Researcher: What surface does this nanobody cover on its target, a Sel1 repeat family protein from Pseudomonadota?

The target sequence is: MPFSDIEIQPGGLLGADANADEFYQAGLACAAGVGSEMDLISAHKWFNLAVSKGHEEARVQRQEMADMLSSEEVKVALSSARDWLSLAN

The starting nanobody is: EVQLVESGGGLVQPGGSLTLSCAASGFTVSTNVMAWYRQAPGKKRELVAGIFKSGFTIYMDSVKGRFTISRDNAKNSVYLQMNSLRAEDTAVYYCARIAGATGKKLKVDHWGQGTLVTVSS

Predicted starting complex, target first:
Amino acid sequence: MPFSDIEIQPGGLLGADANADEFYQAGLACAAGVGSEMDLISAHKWFNLAVSKGHEEARVQRQEMADMLSSEEVKVALSSARDWLSLAN
Amino acid sequence: EVQLVESGGGLVQPGGSLTLSCAASGFTVSTNVMAWYRQAPGKKRELVAGIFKSGFTIYMDSVKGRFTISRDNAKNSVYLQMNSLRAEDTAVYYCARIAGATGKKLKVDHWGQGTLVTVSS
Repeated sequence: MPFSDIEIQPGGLLGADANADEFYQAGLACAAGVGSEMDLISAHKWFNLAVSKGHEEARVQRQEMADMLSSEEVKVALSSARDWLSLAN
Repeated sequence: EVQLVESGGGLVQPGGSLTLSCAASGFTVSTNVMAWYRQAPGKKRELVAGIFKSGFTIYMDSVKGRFTISRDNAKNSVYLQMNSLRAEDTAVYYCARIAGATGKKLKVDHWGQGTLVTVSS
């Protein structure tokens, strides 16, 4: 029997000082549904943050998320990344 | 016409290995997102593994480290290498082409007919 039902979403413990690879790994975890349900909007957010920190491989994965998602979902992911940065700073 | 034909299923002992194959026709595997799903008796069909156009792969937690999805673009085929098989892996396995996603689920537009994998002593 679990003593806690609190589930940490991928990237949930990251702060604004996270390095590019930490953001990239959070994106991969969201895309794969590791530790939580698969969430491609969140994956795009984390890949976008990784790109902003200079992670080149994340550009490819960000684009693949954008190709899979609707334009409205991509807009949600982009605003989510901006909102996250505002709160984390 | 789009067709996906799975093969390679069978009876295997726990700890054993199988390679599933999915021969695709009517489209190019390398320019599409492809996936394997499985359905055990009495359960809903669930995503097992996926391979994106870039070659990026995803796996459900219970198969990570044991299963590998791959593709061979020259043969227009997708594979699922299954190692360290367990009784819980018993299911009909389906090859799938993905047409897009919601933020939470992949949208399948074509299914294969399925191939049965039975893991039993």

Modeller: It covers helical residues, including Leu28, Ala31, Leu40, Glu64 and Met68, and a loop bearing Met38 and Asp39. The binder meets them mainly through its CDR2 and CDR3 loops. Numbering is sequential along each chain, with no antibody scheme. Every structure and binding effect here is computed, not measured.

Researcher: Do phenylalanine in place of the binder's Tyr59 and valine in place of Thr102 leave the target bound more firmly?

Modeller: No, less firmly, by prediction. Position 59 in CDR2 still grazes the target's Ala32, and position 102 in CDR3 stays marginal. Elsewhere, binder Ile98 gains contact with target Met68 while Phe52 and Ala101 lose it, and binder Gly103 loses its backbone hydrogen bond with target Leu40. Neither substitution can be blamed alone.

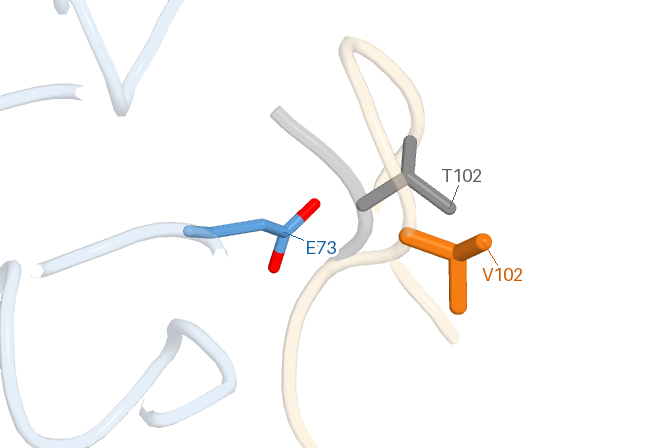
Valine in place of Thr102 near target Glu73, with the old side chain gray, the new orange and the target blue. Throughout, dashed lines are the polar contacts of just the one model drawn; the description keeps to bonds found in a majority of the models.

Researcher: With leucine in place of Val33 and asparagine in place of Thr102, does the starting design lose or gain affinity?

Modeller: It loses predicted affinity. Val33, in CDR1, rests against the target's Met68. The mutant has no reliable modelled placement, so contacts cannot explain the loss.

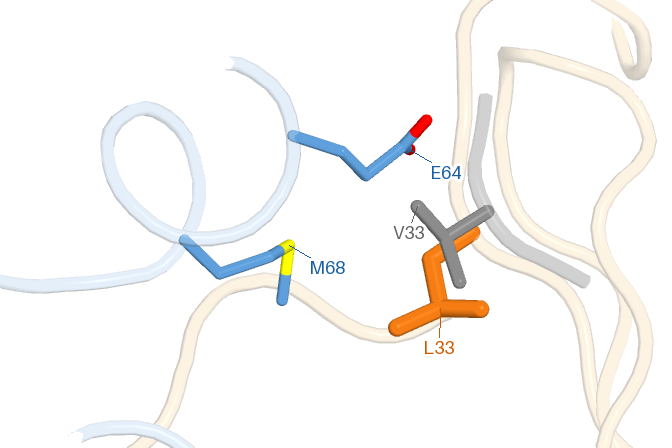
Leucine in place of Val33, with target Glu64 and Met68.

Researcher: Is a mutant with glutamine in place of Phe52 and leucine in place of Lys104 a stronger or weaker binder?

Modeller: A far weaker one, as modelled, and its position is uncertain. Phe52 in CDR2 lies against target Glu64, Met65 and Met68, while Lys104 in CDR3 forms a salt bridge with target Asp39. Removing either the ring or the charge could be costly.

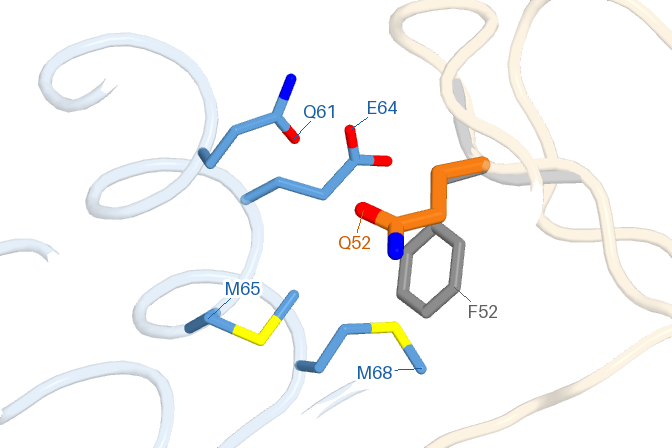
Glutamine in place of Phe52, overlaid on the earlier pose beside target Glu64, Met65 and Met68.

Researcher: Is binding better with just threonine in place of Phe52?

Modeller: No, it is predicted to be far worse. No dependable arrangement emerges, but this substitution isolates position 52. A small polar side chain probably cannot cover the target's methionines as an aromatic ring does.

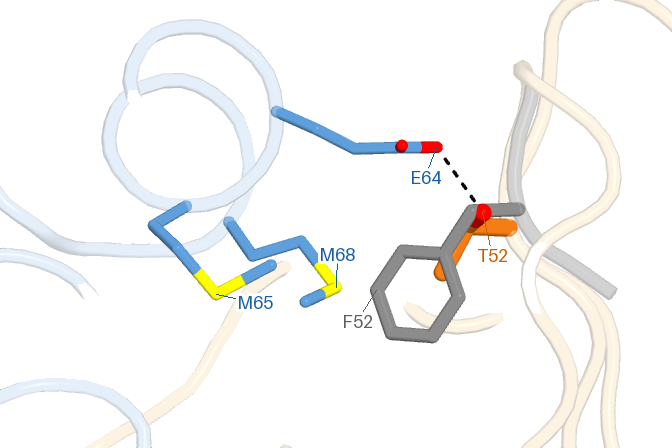
Threonine in place of Phe52, with target Glu64, Met65 and Met68.

Researcher: True or false: asparagine in place of Phe52 with histidine in place of Lys53 makes binding less tight.

Modeller: True, far less tight in the prediction. Lys53 in CDR2 hydrogen-bonds to target Glu64 through its backbone, which histidine could in principle also do. The new contacts are uncertain, but losing the ring may be explanation enough.

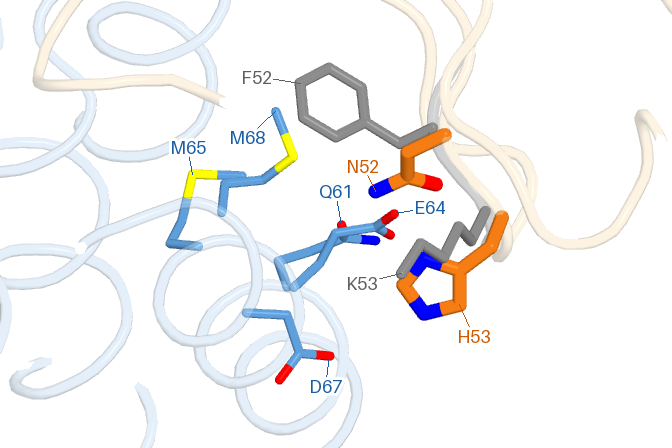
Asparagine in place of Phe52 and histidine in place of Lys53, overlaid on the earlier pose near target Glu64, Asp67 and Met68.

Researcher: Does histidine in place of Lys104 with phenylalanine in place of Leu106 strengthen, weaken or preserve binding?

Modeller: It strengthens predicted binding, and this mutant becomes the running best. His104 trades the salt bridge for packing against target Glu37 and Asp39, with hydrogen bonds to Glu37 and the Met38 backbone. Phe106, also in CDR3, keeps leucine's contact with target Met38 and reaches Met68 too. Aromatic rings pair well with methionine, though either substitution could carry the gain.

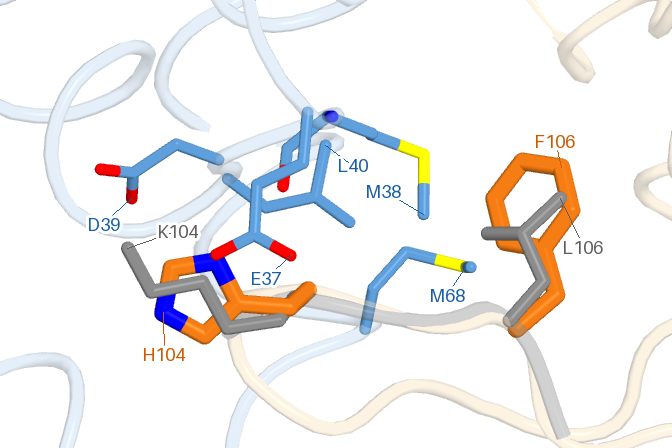
Histidine in place of Lys104 and phenylalanine in place of Leu106, with target Glu37, Met38, Asp39 and Met68.

Researcher: Do tyrosine in place of Lys53 and methionine in place of Ala101 hold the target more firmly than the running best does?

Modeller: No, far less firmly, as computed. Tyr53 keeps its contacts with target Glu64 and adds a hydrogen bond to Asp67. Met101 in CDR3 keeps target Met68 and extends to Met38 and Leu40. However, binder Gly103 loses its backbone bonds to target Leu40 and Glu73, suggesting that the added bulk displaces the loop.

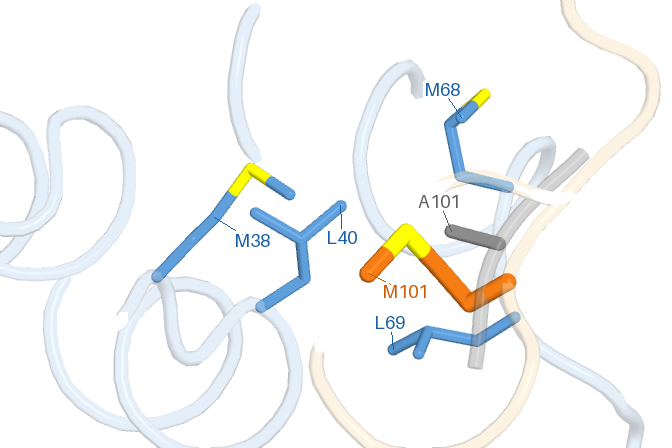
Methionine in place of Ala101, with target Met38, Leu40 and Met68.

Researcher: Does glutamine in place of Ala101, alone, lose or gain affinity?

Modeller: It loses affinity in the model. Gln101 keeps the backbone bond with target Met68, but its packing moves from there to Leu40. Binder Gly103 again lets go of target Leu40 and Glu73, and His104 loses its bond to target Glu37. Both longer side chains apparently unsettle the loop, which argues for alanine.

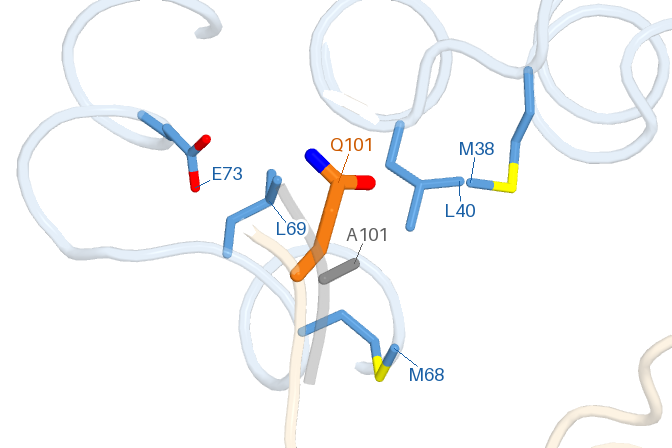
Glutamine in place of Ala101, with target Leu40, Met68 and Glu73.

Researcher: Which describes the mutant with tyrosine in place of Phe52 and lysine in place of Gly100: stronger or weaker?

Modeller: A stronger binder, by prediction, so both substitutions join the running best. Tyr52 lies against target Ala31, Glu64, Met65 and Met68, and its hydroxyl allows a hydrogen bond to the Ala31 backbone. In CDR3, where glycine only brushes target Met68, Lys100 rests on it and bonds to the Asp67 backbone. Together these seem to outweigh binder Phe56 losing contact with Ala31.

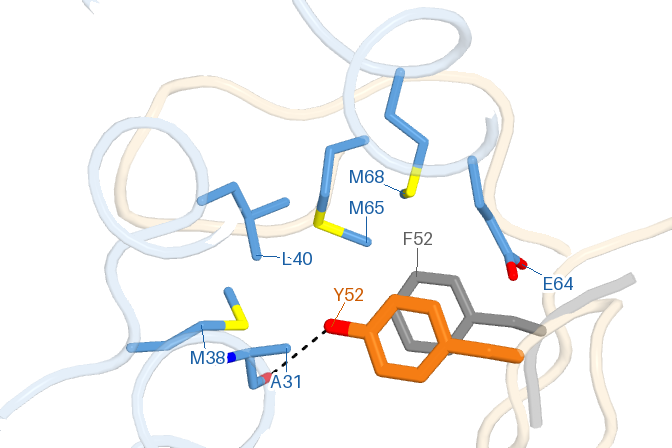
Tyrosine in place of Phe52, with target Ala31, Glu64, Met65 and Met68.

Researcher: Is binding better with tryptophan in place of Phe56 and isoleucine in place of Gly103?

Modeller: No, it is expected to be far worse. Phe56 in CDR2 sits against target Leu28 and Ala32, while Gly103 bonds to target Leu40 and Glu73. Extra bulk might crowd either site, but the modelled complex is too uncertain to say.

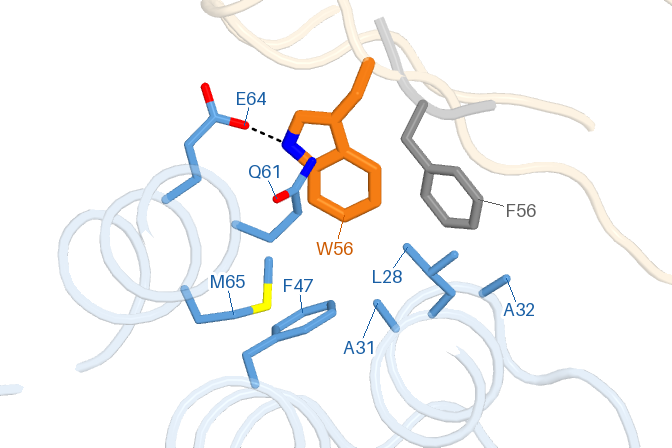
Tryptophan in place of Phe56, with target Leu28, Ala31 and Ala32.

Researcher: True or false: the mutant with tyrosine in place of Lys100 and asparagine in place of Thr102 binds less tightly.

Modeller: True, and the predicted drop is large. It gives up the lysine that meets target Asp67 and Met68, and finds no convincing fit. Asn102 appears in an earlier setback too, but is not isolated in either.

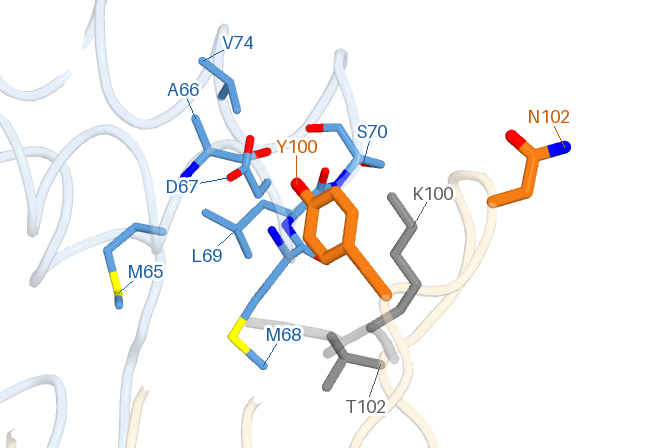
Tyrosine in place of Lys100 and asparagine in place of Thr102, overlaid on the earlier pose near target Asp67, Met68 and Leu69.

Researcher: What is your estimate for tyrosine in place of Gly103: does it strengthen, weaken or preserve binding?

Modeller: It weakens it greatly, by this computed estimate. Tyr103 retains the backbone bonds to target Leu40 and Glu73 and adds contact with Ile41. Meanwhile, binder Tyr52 loses packing against target Ala31, and His104 against target Asp39. The ring may shift the binder, though these contacts hardly explain so large a drop.

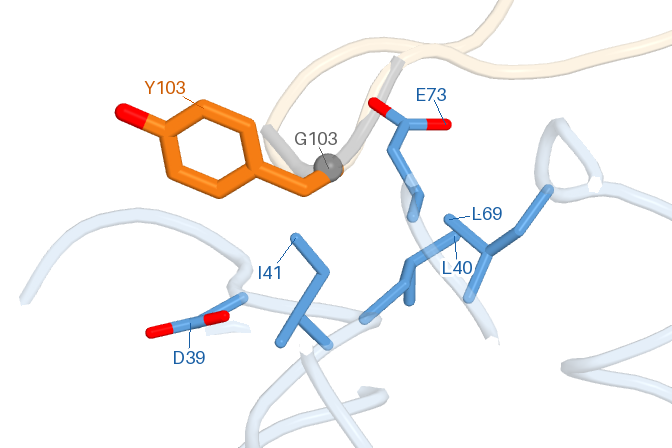
Tyrosine in place of Gly103, with target Leu40, Ile41 and Glu73.

Researcher: Is the target held more firmly with phenylalanine in place of Tyr52 and tyrosine in place of His104?

Modeller: No, less firmly, the prediction says. Phe52 lacks tyrosine's hydrogen bond and packing with target Ala31, although binder Phe56 regains contact there. Tyr104 only skims target Met38, giving up histidine's bond to that backbone and its packing against Glu37 and Asp39. Either loss could matter.

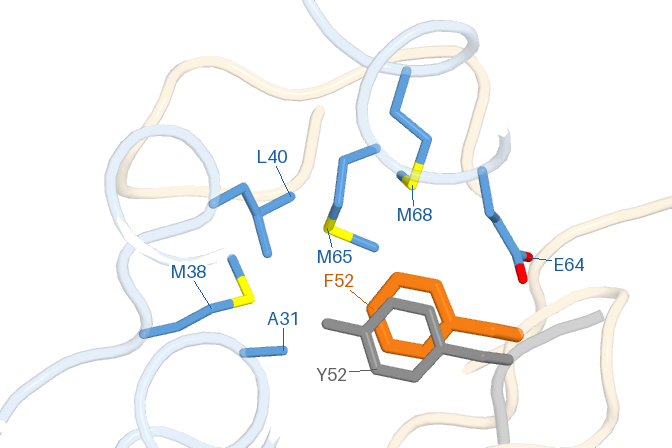
Phenylalanine in place of Tyr52, with target Ala31, Glu64, Met65 and Met68.

Researcher: Is affinity lost or gained with methionine in place of Phe56?

Modeller: Predicted affinity is gained, making this the running best. Met56 keeps target Leu28 and exchanges Ala32 for Ala31, while binder Ile58 picks up target Met38. A flexible hydrophobic chain may fit this helical surface better than a rigid ring.

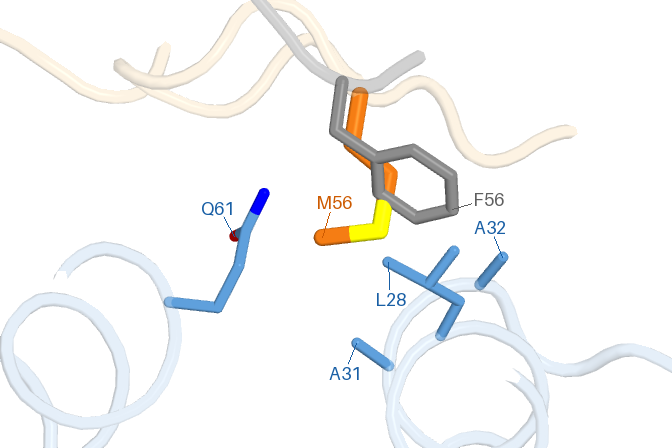
Methionine in place of Phe56, with target Leu28, Ala31 and Ala32.

Researcher: Does serine in place of Gly103 make a stronger binder or a weaker one?

Modeller: Neither; modelled binding is about the same, so glycine stays. Ser103 keeps the backbone bond with target Leu40, adds hydrogen bonds to Asp39 and the Leu40 and Ile41 backbones, and rests against Ile41, but loses the Glu73 bond. That loss, and the cost of shedding water from polar groups, may offset the additions.

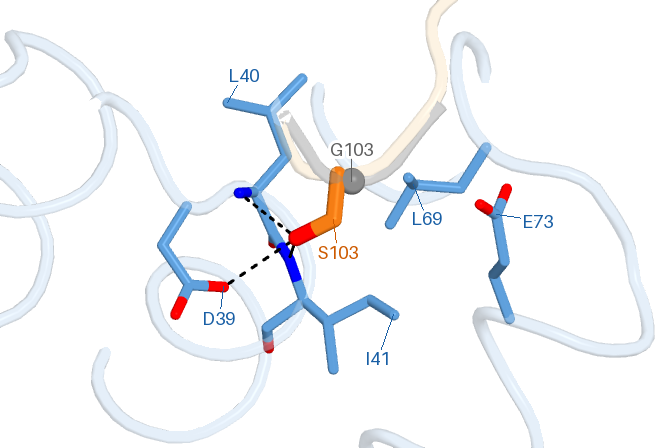
Serine in place of Gly103, with target Asp39, Leu40, Ile41 and Glu73.

Researcher: Is binding better with leucine in place of Lys100 and threonine in place of His104, or not?

Modeller: It is far worse, as predicted. The original side chains hydrogen-bond to the target backbone at Asp67 and Met38, respectively. Leucine's cannot, and threonine's may be too short, but there is no trustworthy structure to confirm this.

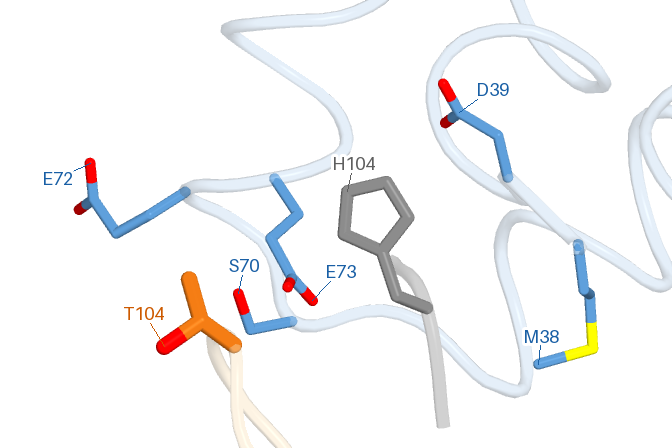
Threonine in place of His104, overlaid on the earlier pose near target Met38 and Asp39.

Researcher: Which design is best overall?

Modeller: The one carrying Tyr52, Met56, Lys100, His104 and Phe106. It is predicted to bind far better than the start, with moderate confidence in the modelled interface.

Its sequence is: EVQLVESGGGLVQPGGSLTLSCAASGFTVSTNVMAWYRQAPGKKRELVAGIYKSGMTIYMDSVKGRFTISRDNAKNSVYLQMNSLRAEDTAVYYCARIAKATGHKFKVDHWGQGTLVTVSS

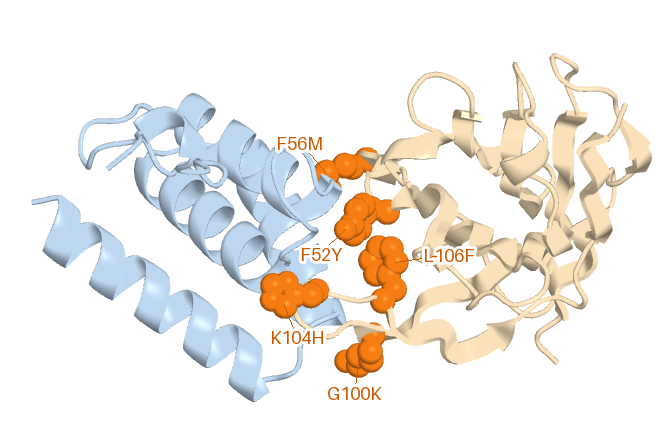
The whole final complex, with the target pale blue, the binder pale orange and the side chains that differ from the start as orange spheres.

Researcher: What does this target want from a binder?

Modeller: In CDR2, the predictions favor an aromatic ring at 52 against target Met65 and Met68, with tyrosine also reaching the Ala31 backbone. They favor flexible, hydrophobic methionine at 56 beside target Leu28. Around these, binder Lys53 and Ser54 hydrogen-bond to target Glu64, and Lys53 forms a salt bridge with Asp67.

In CDR3, they favor lysine at 100 and histidine at 104 to bond with the target backbone, and phenylalanine at 106 across target Met38 and Met68. Those three, like Tyr52, arrive in paired substitutions, so individual credit is uncertain. Alanine at 101 and glycine or serine at 103 appear to let the loop's backbone bond with the target's.

The things to avoid are non-aromatic polar residues at 52 and bulky ones at 101 or 103, where added side-chain contacts come with weaker predicted binding.